# Binding a cyanobacterial thermonuclease family protein

The target is a thermonuclease family protein from Cyanophyceae.

Target sequence: MKISFVLIAMLLTSCQAAPRSIETGLVTRVTSGQTIEVRLNSQIQTVSLLGVEAPDPRQQPWANQAKQRLQELIEGQIVRLEFAPIESTSYRSALVWLDRAFVNEQLIEEGLVLVRSNVLSPYDDRLAHAQEKARILGQGIWNPSQPMRQTPTQFRTQAAS

Starting minibinder sequence: SFLSRFKGRDRERVRKLFIVLYEAWRDGDEDVLKKLLPDEEDRKEFKAIMRAYENGEDADEEAYRFMKRVYAIHRHRFLQGEQ

Co-folded model of the target and the binder:
Amino acid sequence: MKISFVLIAMLLTSCQAAPRSIETGLVTRVTSGQTIEVRLNSQIQTVSLLGVEAPDPRQQPWANQAKQRLQELIEGQIVRLEFAPIESTSYRSALVWLDRAFVNEQLIEEGLVLVRSNVLSPYDDRLAHAQEKARILGQGIWNPSQPMRQTPTQFRTQAAS
Amino acid sequence: SFLSRFKGRDRERVRKLFIVLYEAWRDGDEDVLKKLLPDEEDRKEFKAIMRAYENGEDADEEAYRFMKRVYAIHRHRFLQGEQ
């Protein structure tokens, strides 16, 4: 009873459902750790992974590691895409699934990309947990021997000044 | 619960560390347990605390002392990205 009650309270997540367009498509190309080209109804569309922030291309080796892993996971595969609501300022961003695998979460859990804040999705708490797990385990970006010390936004801001 | 004895940012960090350890124990992920608890006696102690809770026993004092020590070892992992 004590561990069940404490663990339930600690693991409770809020699932805030929002209307989403759900589509299936073939991933024809992975262009970065957060961007893919998907064939949807005979048209190629560029899709960004919702809720993630991949390393800047100049932040090596992390940028290439993220891209390569995403290629391994989904390039050439048929994925399910849950697109962000149309009113979003992102052009086309999606939660991406390969069968039962939540690709956005998997990249975060492996420490290949960061969670992007202020994304309103039913999985916000789940993605935050995945990043904390990656940080605690010292995965990828969080590797204490070779950490990515700046977020991509911080890196771009400092490089522009 | 034992988490209330931690304050501020420490409470939240200990909670996150505990959840990762708990999930690894629940799922039999020995690789994660070994990574966070490289000492075999620490793994045995953690598993004993989990079994005590599973049996409905009050193991809060044991959990507090264990997590206090383990968090001190892993505190640096939480400072990455917050500095």

All structures and binding effects described here are predicted by computation, and none has been measured.

## Helix 3 and the binder's N-terminal region

Trial 1 makes the replacement Lys44Ala in the binder's helix 3, and predicted binding stays about the same. Neither the long, charged lysine nor the small alanine holds a lasting contact with the target. The starting design remains the running best.

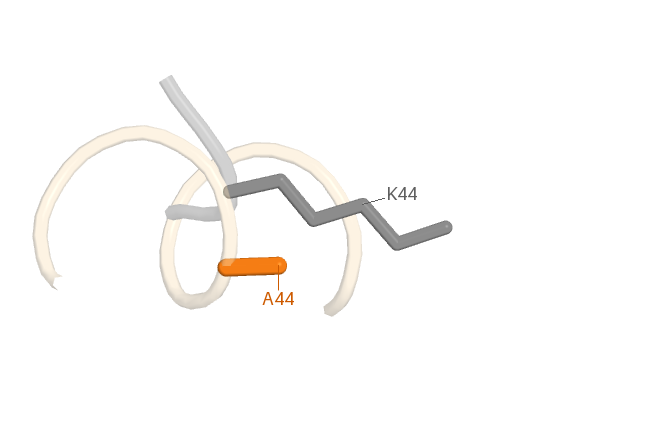
Lys44Ala, with no target residue near enough to draw; close-ups show the old side chain in gray, the new one in orange and target residues in blue. Throughout, dashed lines are the polar contacts of just the one model drawn; the text counts only contacts that most of the models share.

Trial 2 tests Ser4Ala in the binder's N-terminal loop and comes out level in the prediction. The serine hydroxyl has no regular partner on the target, and alanine finds none. The replacement is dropped.

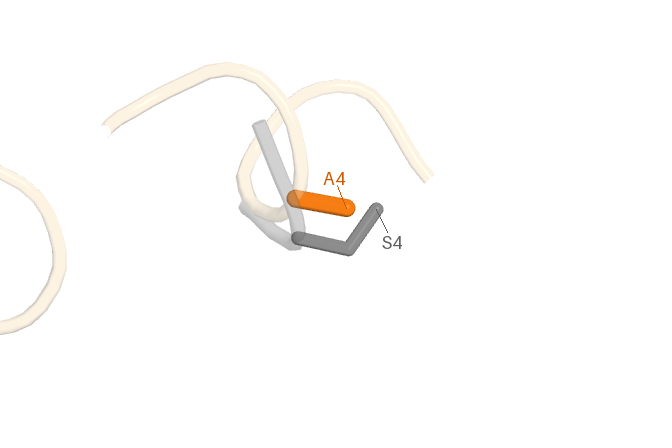
Ser4Ala, with no target residue close enough to show.

In trial 3, Leu17Tyr in helix 1 ranks about the same and is not kept. Leucine grazes the target's Ile136, whereas the larger tyrosine makes no persistent contact. The binder repositions and its Lys35 loses a hydrogen bond to the target's Leu137 backbone, at no evident net cost.

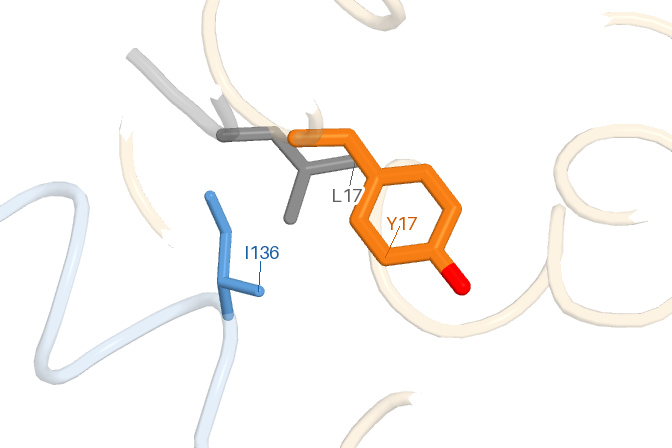
Leu17Tyr beside the target's Ile136.

Leu3Val, in trial 4, is computed to be neutral and is also set aside. Neither hydrophobic side chain engages the target consistently from this loop, although the binder's Gln80 gains contact with the target's Pro147.

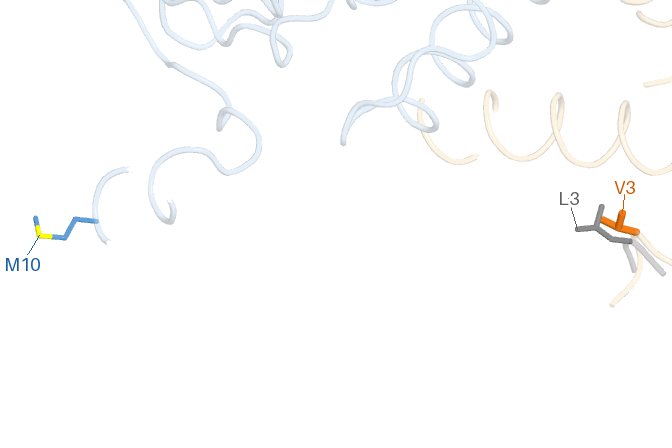
Leu3Val with the target's Met10.

## Helix 1 and the C-terminal loop

Trial 5 combines Ile19Asp in helix 1 with Gly81Phe in the C-terminal loop, and the pair is predicted to strengthen binding greatly. Ile19 only brushes the target's His129, and aspartate gives up that contact. Gly81 just reaches the target's Arg135, but phenylalanine nestles among its Leu114, Ile141, Trp142, Met148, Arg149, Gln150 and Thr151.

The binder also settles differently. Its Val20 now meets the target's Ile136, and its Gln80 hydrogen-bonds to the target backbone at Ile141 and Met148. Burying a ring among largely hydrophobic neighbors is a plausible source of the gain, though neither replacement is tested alone. Both enter the running best.

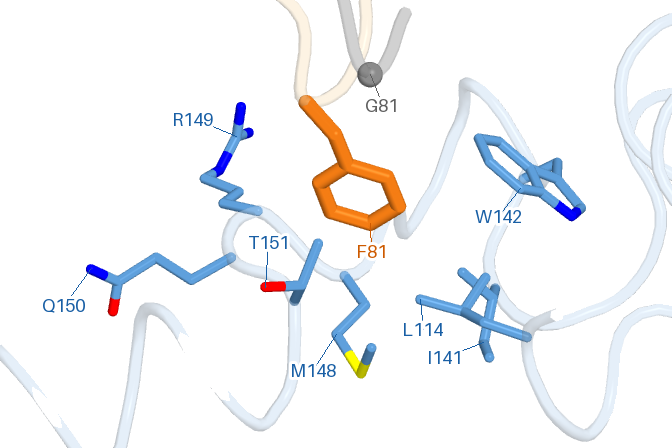
Gly81Phe among the target's Leu114, Ile141, Trp142, Met148, Arg149, Gln150 and Thr151.

Trial 6 introduces Lys16Leu in helix 1, which is computed to be unfavorable. Lysine both lies against the target's Glu132 and forms a salt bridge with it, while uncharged leucine keeps only the packing. The lost charge pair probably outweighs a new hydrogen bond from the binder's Phe81 backbone to the target's Gln154. Lys16 stays.

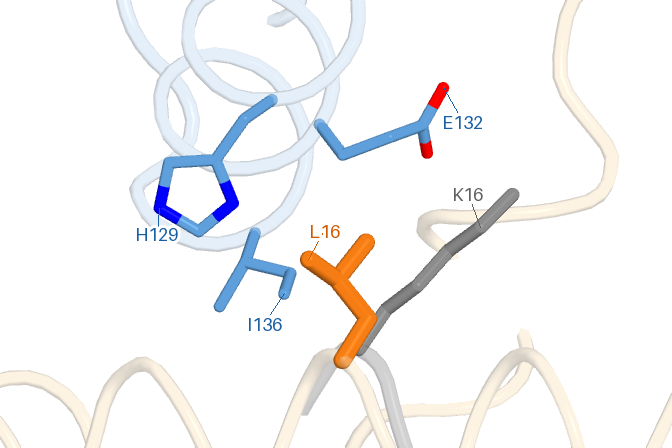
Lys16Leu near the target's His129, Glu132 and Ile136.

In trial 7, Arg9Glu and Val20Tyr, both in helix 1, together rank far worse and are discarded. Arg9 has no sustained target contact, while Val20 fits against the target's Lys133 and Ile136. The variant cannot be placed reliably, so its contacts are unknown. Tyrosine may be too bulky for valine's space, but the charge reversal could also matter.

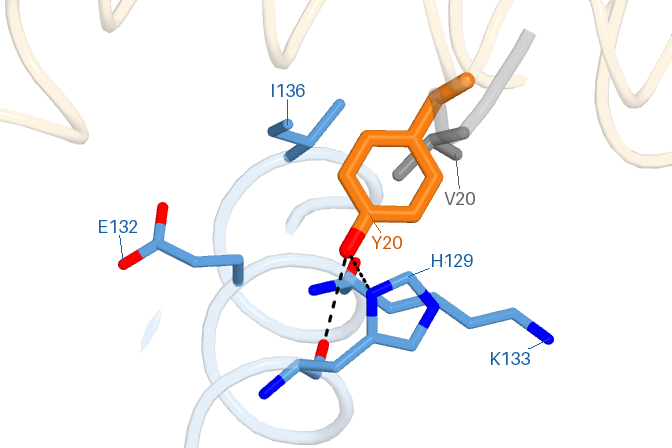
Val20Tyr with the target's His129, Glu132, Lys133 and Ile136.

Gln80Met, the C-terminal loop replacement of trial 8, is predicted to weaken binding. Glutamine rests on the target's Trp142 and hydrogen-bonds to the backbone of its Ile141 and Met148. Methionine touches the target's Ile141, Trp142 and Pro147 but loses those bonds, which suggests that this stretch of backbone benefits from a polar partner. Gln80 is retained.

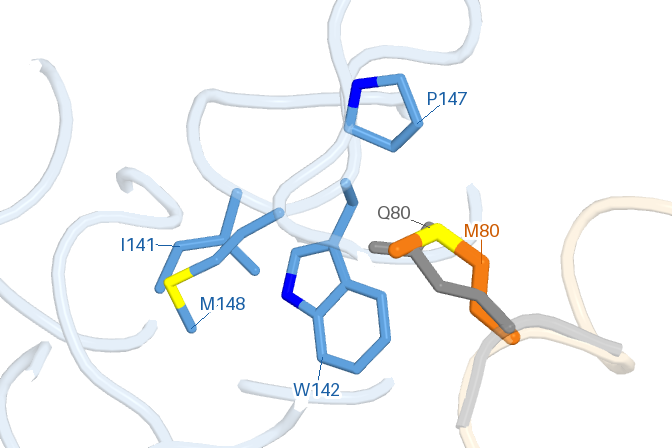
Gln80Met beside the target's Ile141, Trp142, Pro147 and Met148.

## Across the binder's helices

Trial 9 pairs Val32Ile in helix 2 with His76Gly in helix 4 and comes out behind in the prediction. Isoleucine contacts the target's Leu137 as valine does, and glycine loses only histidine's glancing touch on the target's Pro144. These contacts explain little. Glycine may loosen the helix, or isoleucine may fit less well. Neither is kept.

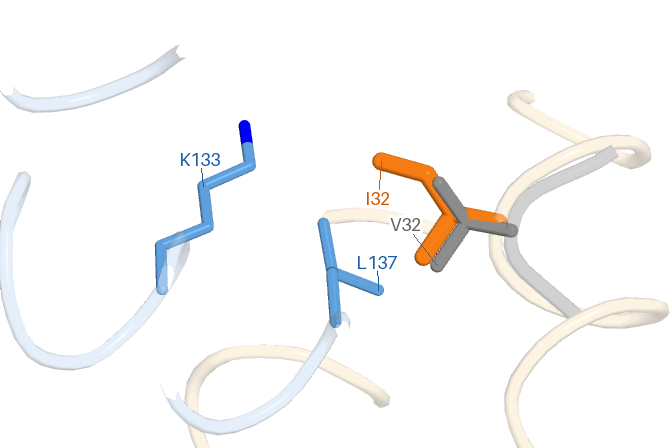
Val32Ile near the target's Lys133 and Leu137.

With Phe18Trp in helix 1, trial 10 leaves predicted binding essentially unchanged. Neither ring stays in contact with the target, so the larger one has no evident use. The running best keeps Phe18.

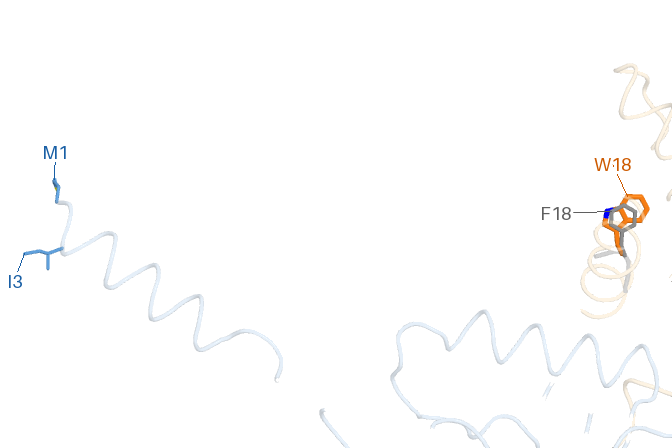
Phe18Trp with the target's Met1 and Ile3.

## Helix 4, its trailing loop and their neighbors

Trial 11 applies Phe78Leu in helix 4 and Phe81Tyr in the loop, which together are predicted to destabilize the complex severely. Phe78 lies against the target's Arg135 and Ile136. Leucine keeps the Ile136 contact and trades the Arg135 packing for a backbone hydrogen bond. Tyr81 touches only the target's Arg135 and Trp142, leaving most of phenylalanine's pocket.

The binder's Gln80 also loses its bonds to the target backbone, and its Arg77 exchanges packing with the target's Ile136 for Pro144. The pocket may have no room for the added hydroxyl, but the two replacements cannot be separated. Both are dropped.

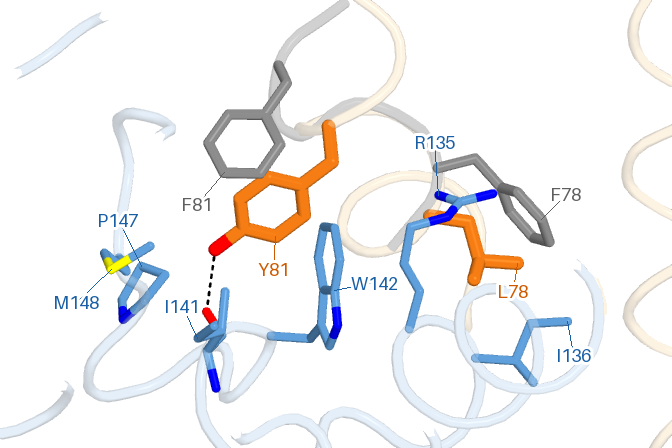
Phe81Tyr and Phe78Leu, with the old binder laid onto the new pose, near the target's Arg135, Ile136, Ile141, Trp142, Pro147 and Met148.

In trial 12, His74Tyr in helix 4 comes out ahead in the prediction and joins the running best. Histidine has no lasting target contact, while tyrosine lightly touches the target's Ile136. The binder's Lys35 loses its hydrogen bond to the target's Leu137 backbone. The larger ring may help cover Ile136 or support the helix, but so faint a contact does not fully explain the gain.

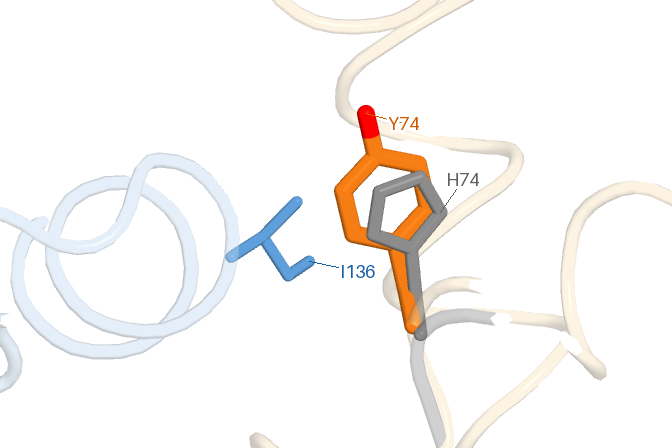
His74Tyr beside the target's Ile136.

Arg77Gln, also in helix 4, ranks worse in trial 13. Arginine hydrogen-bonds to the target's Ile136 backbone and leans on its Ile136 and Pro144. Glutamine keeps that bond and the Pro144 contact and adds a bond to the target's Arg135 backbone, while the binder's Lys35 regains its own. The packing against Ile136 disappears, however, so arginine's length, or perhaps its charge, seems worth more than the extra bonds. Arg77 stays.

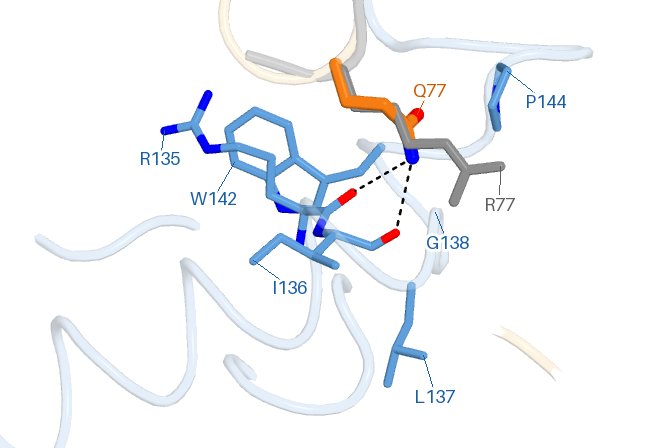
Arg77Gln among the target's Arg135, Ile136, Leu137, Gly138, Trp142 and Pro144.

Trial 14 joins Leu36Tyr in helix 2 to Arg77Trp, and the combination is computed to be strongly unfavorable. Leu36 sits against the target's Ile136 and Leu137, and Arg77 also works at Ile136. No dependable binding arrangement emerges for the variant. Either ring could crowd this patch, and neither is carried forward.

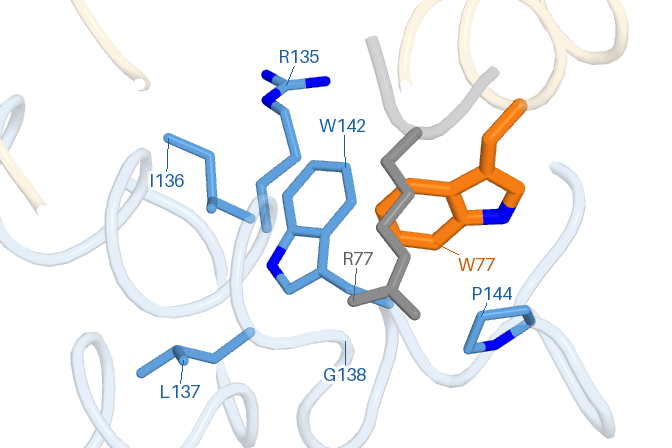
Arg77Trp, with the variant laid onto the earlier design's pose, near the target's Arg135, Ile136, Leu137, Gly138, Trp142 and Pro144.

Trial 15 changes the loop with Gln80Ile and Phe81Asn and ranks about even with the running best. Ile80 loses glutamine's hydrogen bonds, but contacts the target's Trp142 and Pro147 and bonds to its Arg135 through the binder backbone. Asn81 retains only the target's Trp142 and Arg149 from phenylalanine's packing partners, yet takes over the hydrogen bond to the Met148 backbone. The binder's Phe78 leaves the target's Arg135.

The polar and hydrophobic roles appear to have swapped between neighbors, which may explain how the loop manages without its ring. The pair is not adopted.

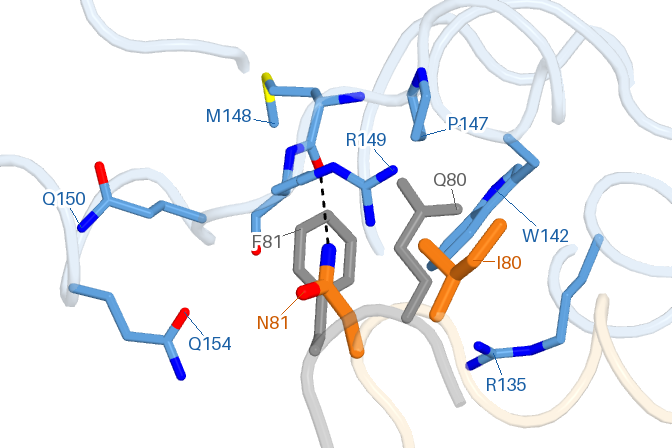
Phe81Asn and Gln80Ile with the target's Arg135, Trp142, Pro147, Met148, Arg149, Gln150 and Gln154.

In trial 16, Arg77Asn with Phe81Ile falls far behind in the prediction. Asparagine hydrogen-bonds to the target backbone at Arg135 and Ile136 but loses arginine's packing. Ile81 reaches only the target's Leu114 and Trp142. The binder's Val32 and Phe78 also part from the target's Leu137 and Arg135, respectively, and its Gln80 loses the bond to the target's Ile141. Both smaller side chains may contribute by leaving surface uncovered, and both are discarded.

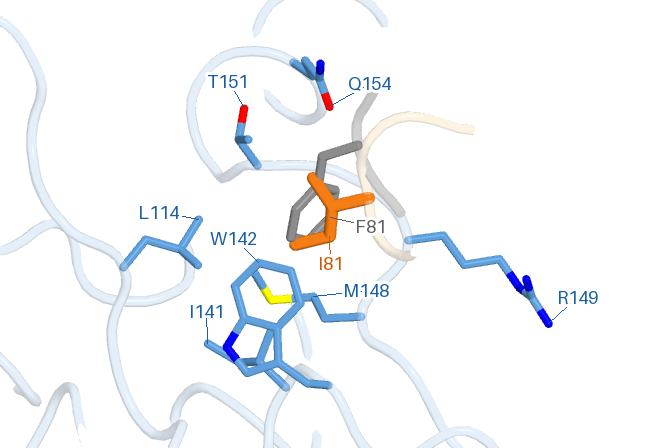
Phe81Ile among the target's Leu114, Ile141, Trp142, Met148, Arg149, Thr151 and Gln154.

Trial 17 combines Lys16Ile in helix 1 with Tyr74Gln in helix 4 and is predicted to weaken binding sharply. Isoleucine touches the target's Glu132 without a salt bridge, and glutamine loses tyrosine's light contact with the target's Ile136.

As the binder moves, its Leu17 leaves the target's Ile136, and its Glu23 abandons the target's His129 for a salt bridge with Lys133. The binder's Asp19 and Val20 pick up the target's His129 and Leu137, respectively. The result agrees with the earlier single replacements at positions 16 and 74, though each one's share is unknown. Neither is kept.

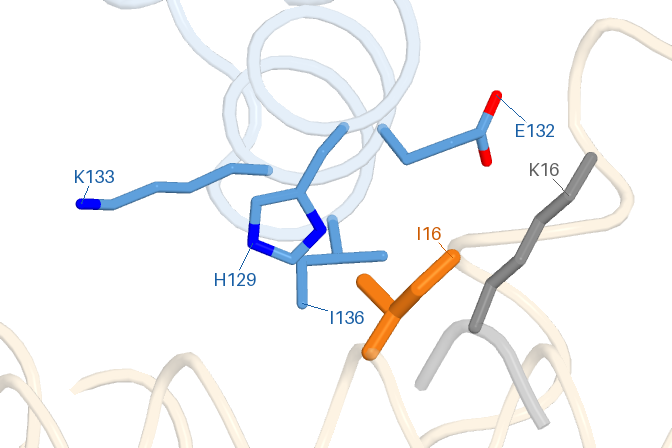
Lys16Ile near the target's His129, Glu132, Lys133 and Ile136.

## The complete interface

The best design overall comes from trial 12 and carries Ile19Asp, His74Tyr and Gly81Phe. It ranks far better than the start, and its interface is predicted with confidence.

Final sequence: SFLSRFKGRDRERVRKLFDVLYEAWRDGDEDVLKKLLPDEEDRKEFKAIMRAYENGEDADEEAYRFMKRVYAIYRHRFLQFEQ

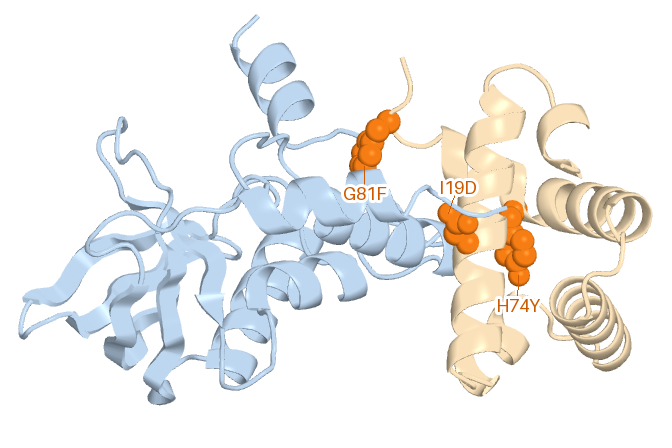
The whole final complex, with the target in pale blue, the binder in pale orange and the side chains that differ from the start as orange spheres.

Along the target helix bearing Ile136 and Leu137, the predictions favor hydrophobic cover from the binder's Leu17, Val20, Val32, Leu36 and Phe78, with Lys35 alongside and tyrosine at 74. They favor a positive side chain at binder position 16, facing the target's Glu132, and the design keeps Glu23 as a hydrogen-bonding partner for the target's His129. At binder position 77 they prefer arginine, which both covers Ile136 and bonds to its backbone.

At the target loop around Trp142 and Met148, the predictions favor packing combined with a hydrogen bond to the backbone. The binder's Gln80 and Phe81 supply this, and Ile80 with Asn81 does comparably well.

They disfavor an uncharged hydrophobic residue at binder position 16, a shorter amide at 77, and methionine at 80 beside Phe81. Large rings at 20, 36 or 77, leucine at 78, glycine at 76, and tyrosine or isoleucine at 81 also call for caution, although each is seen only alongside another replacement.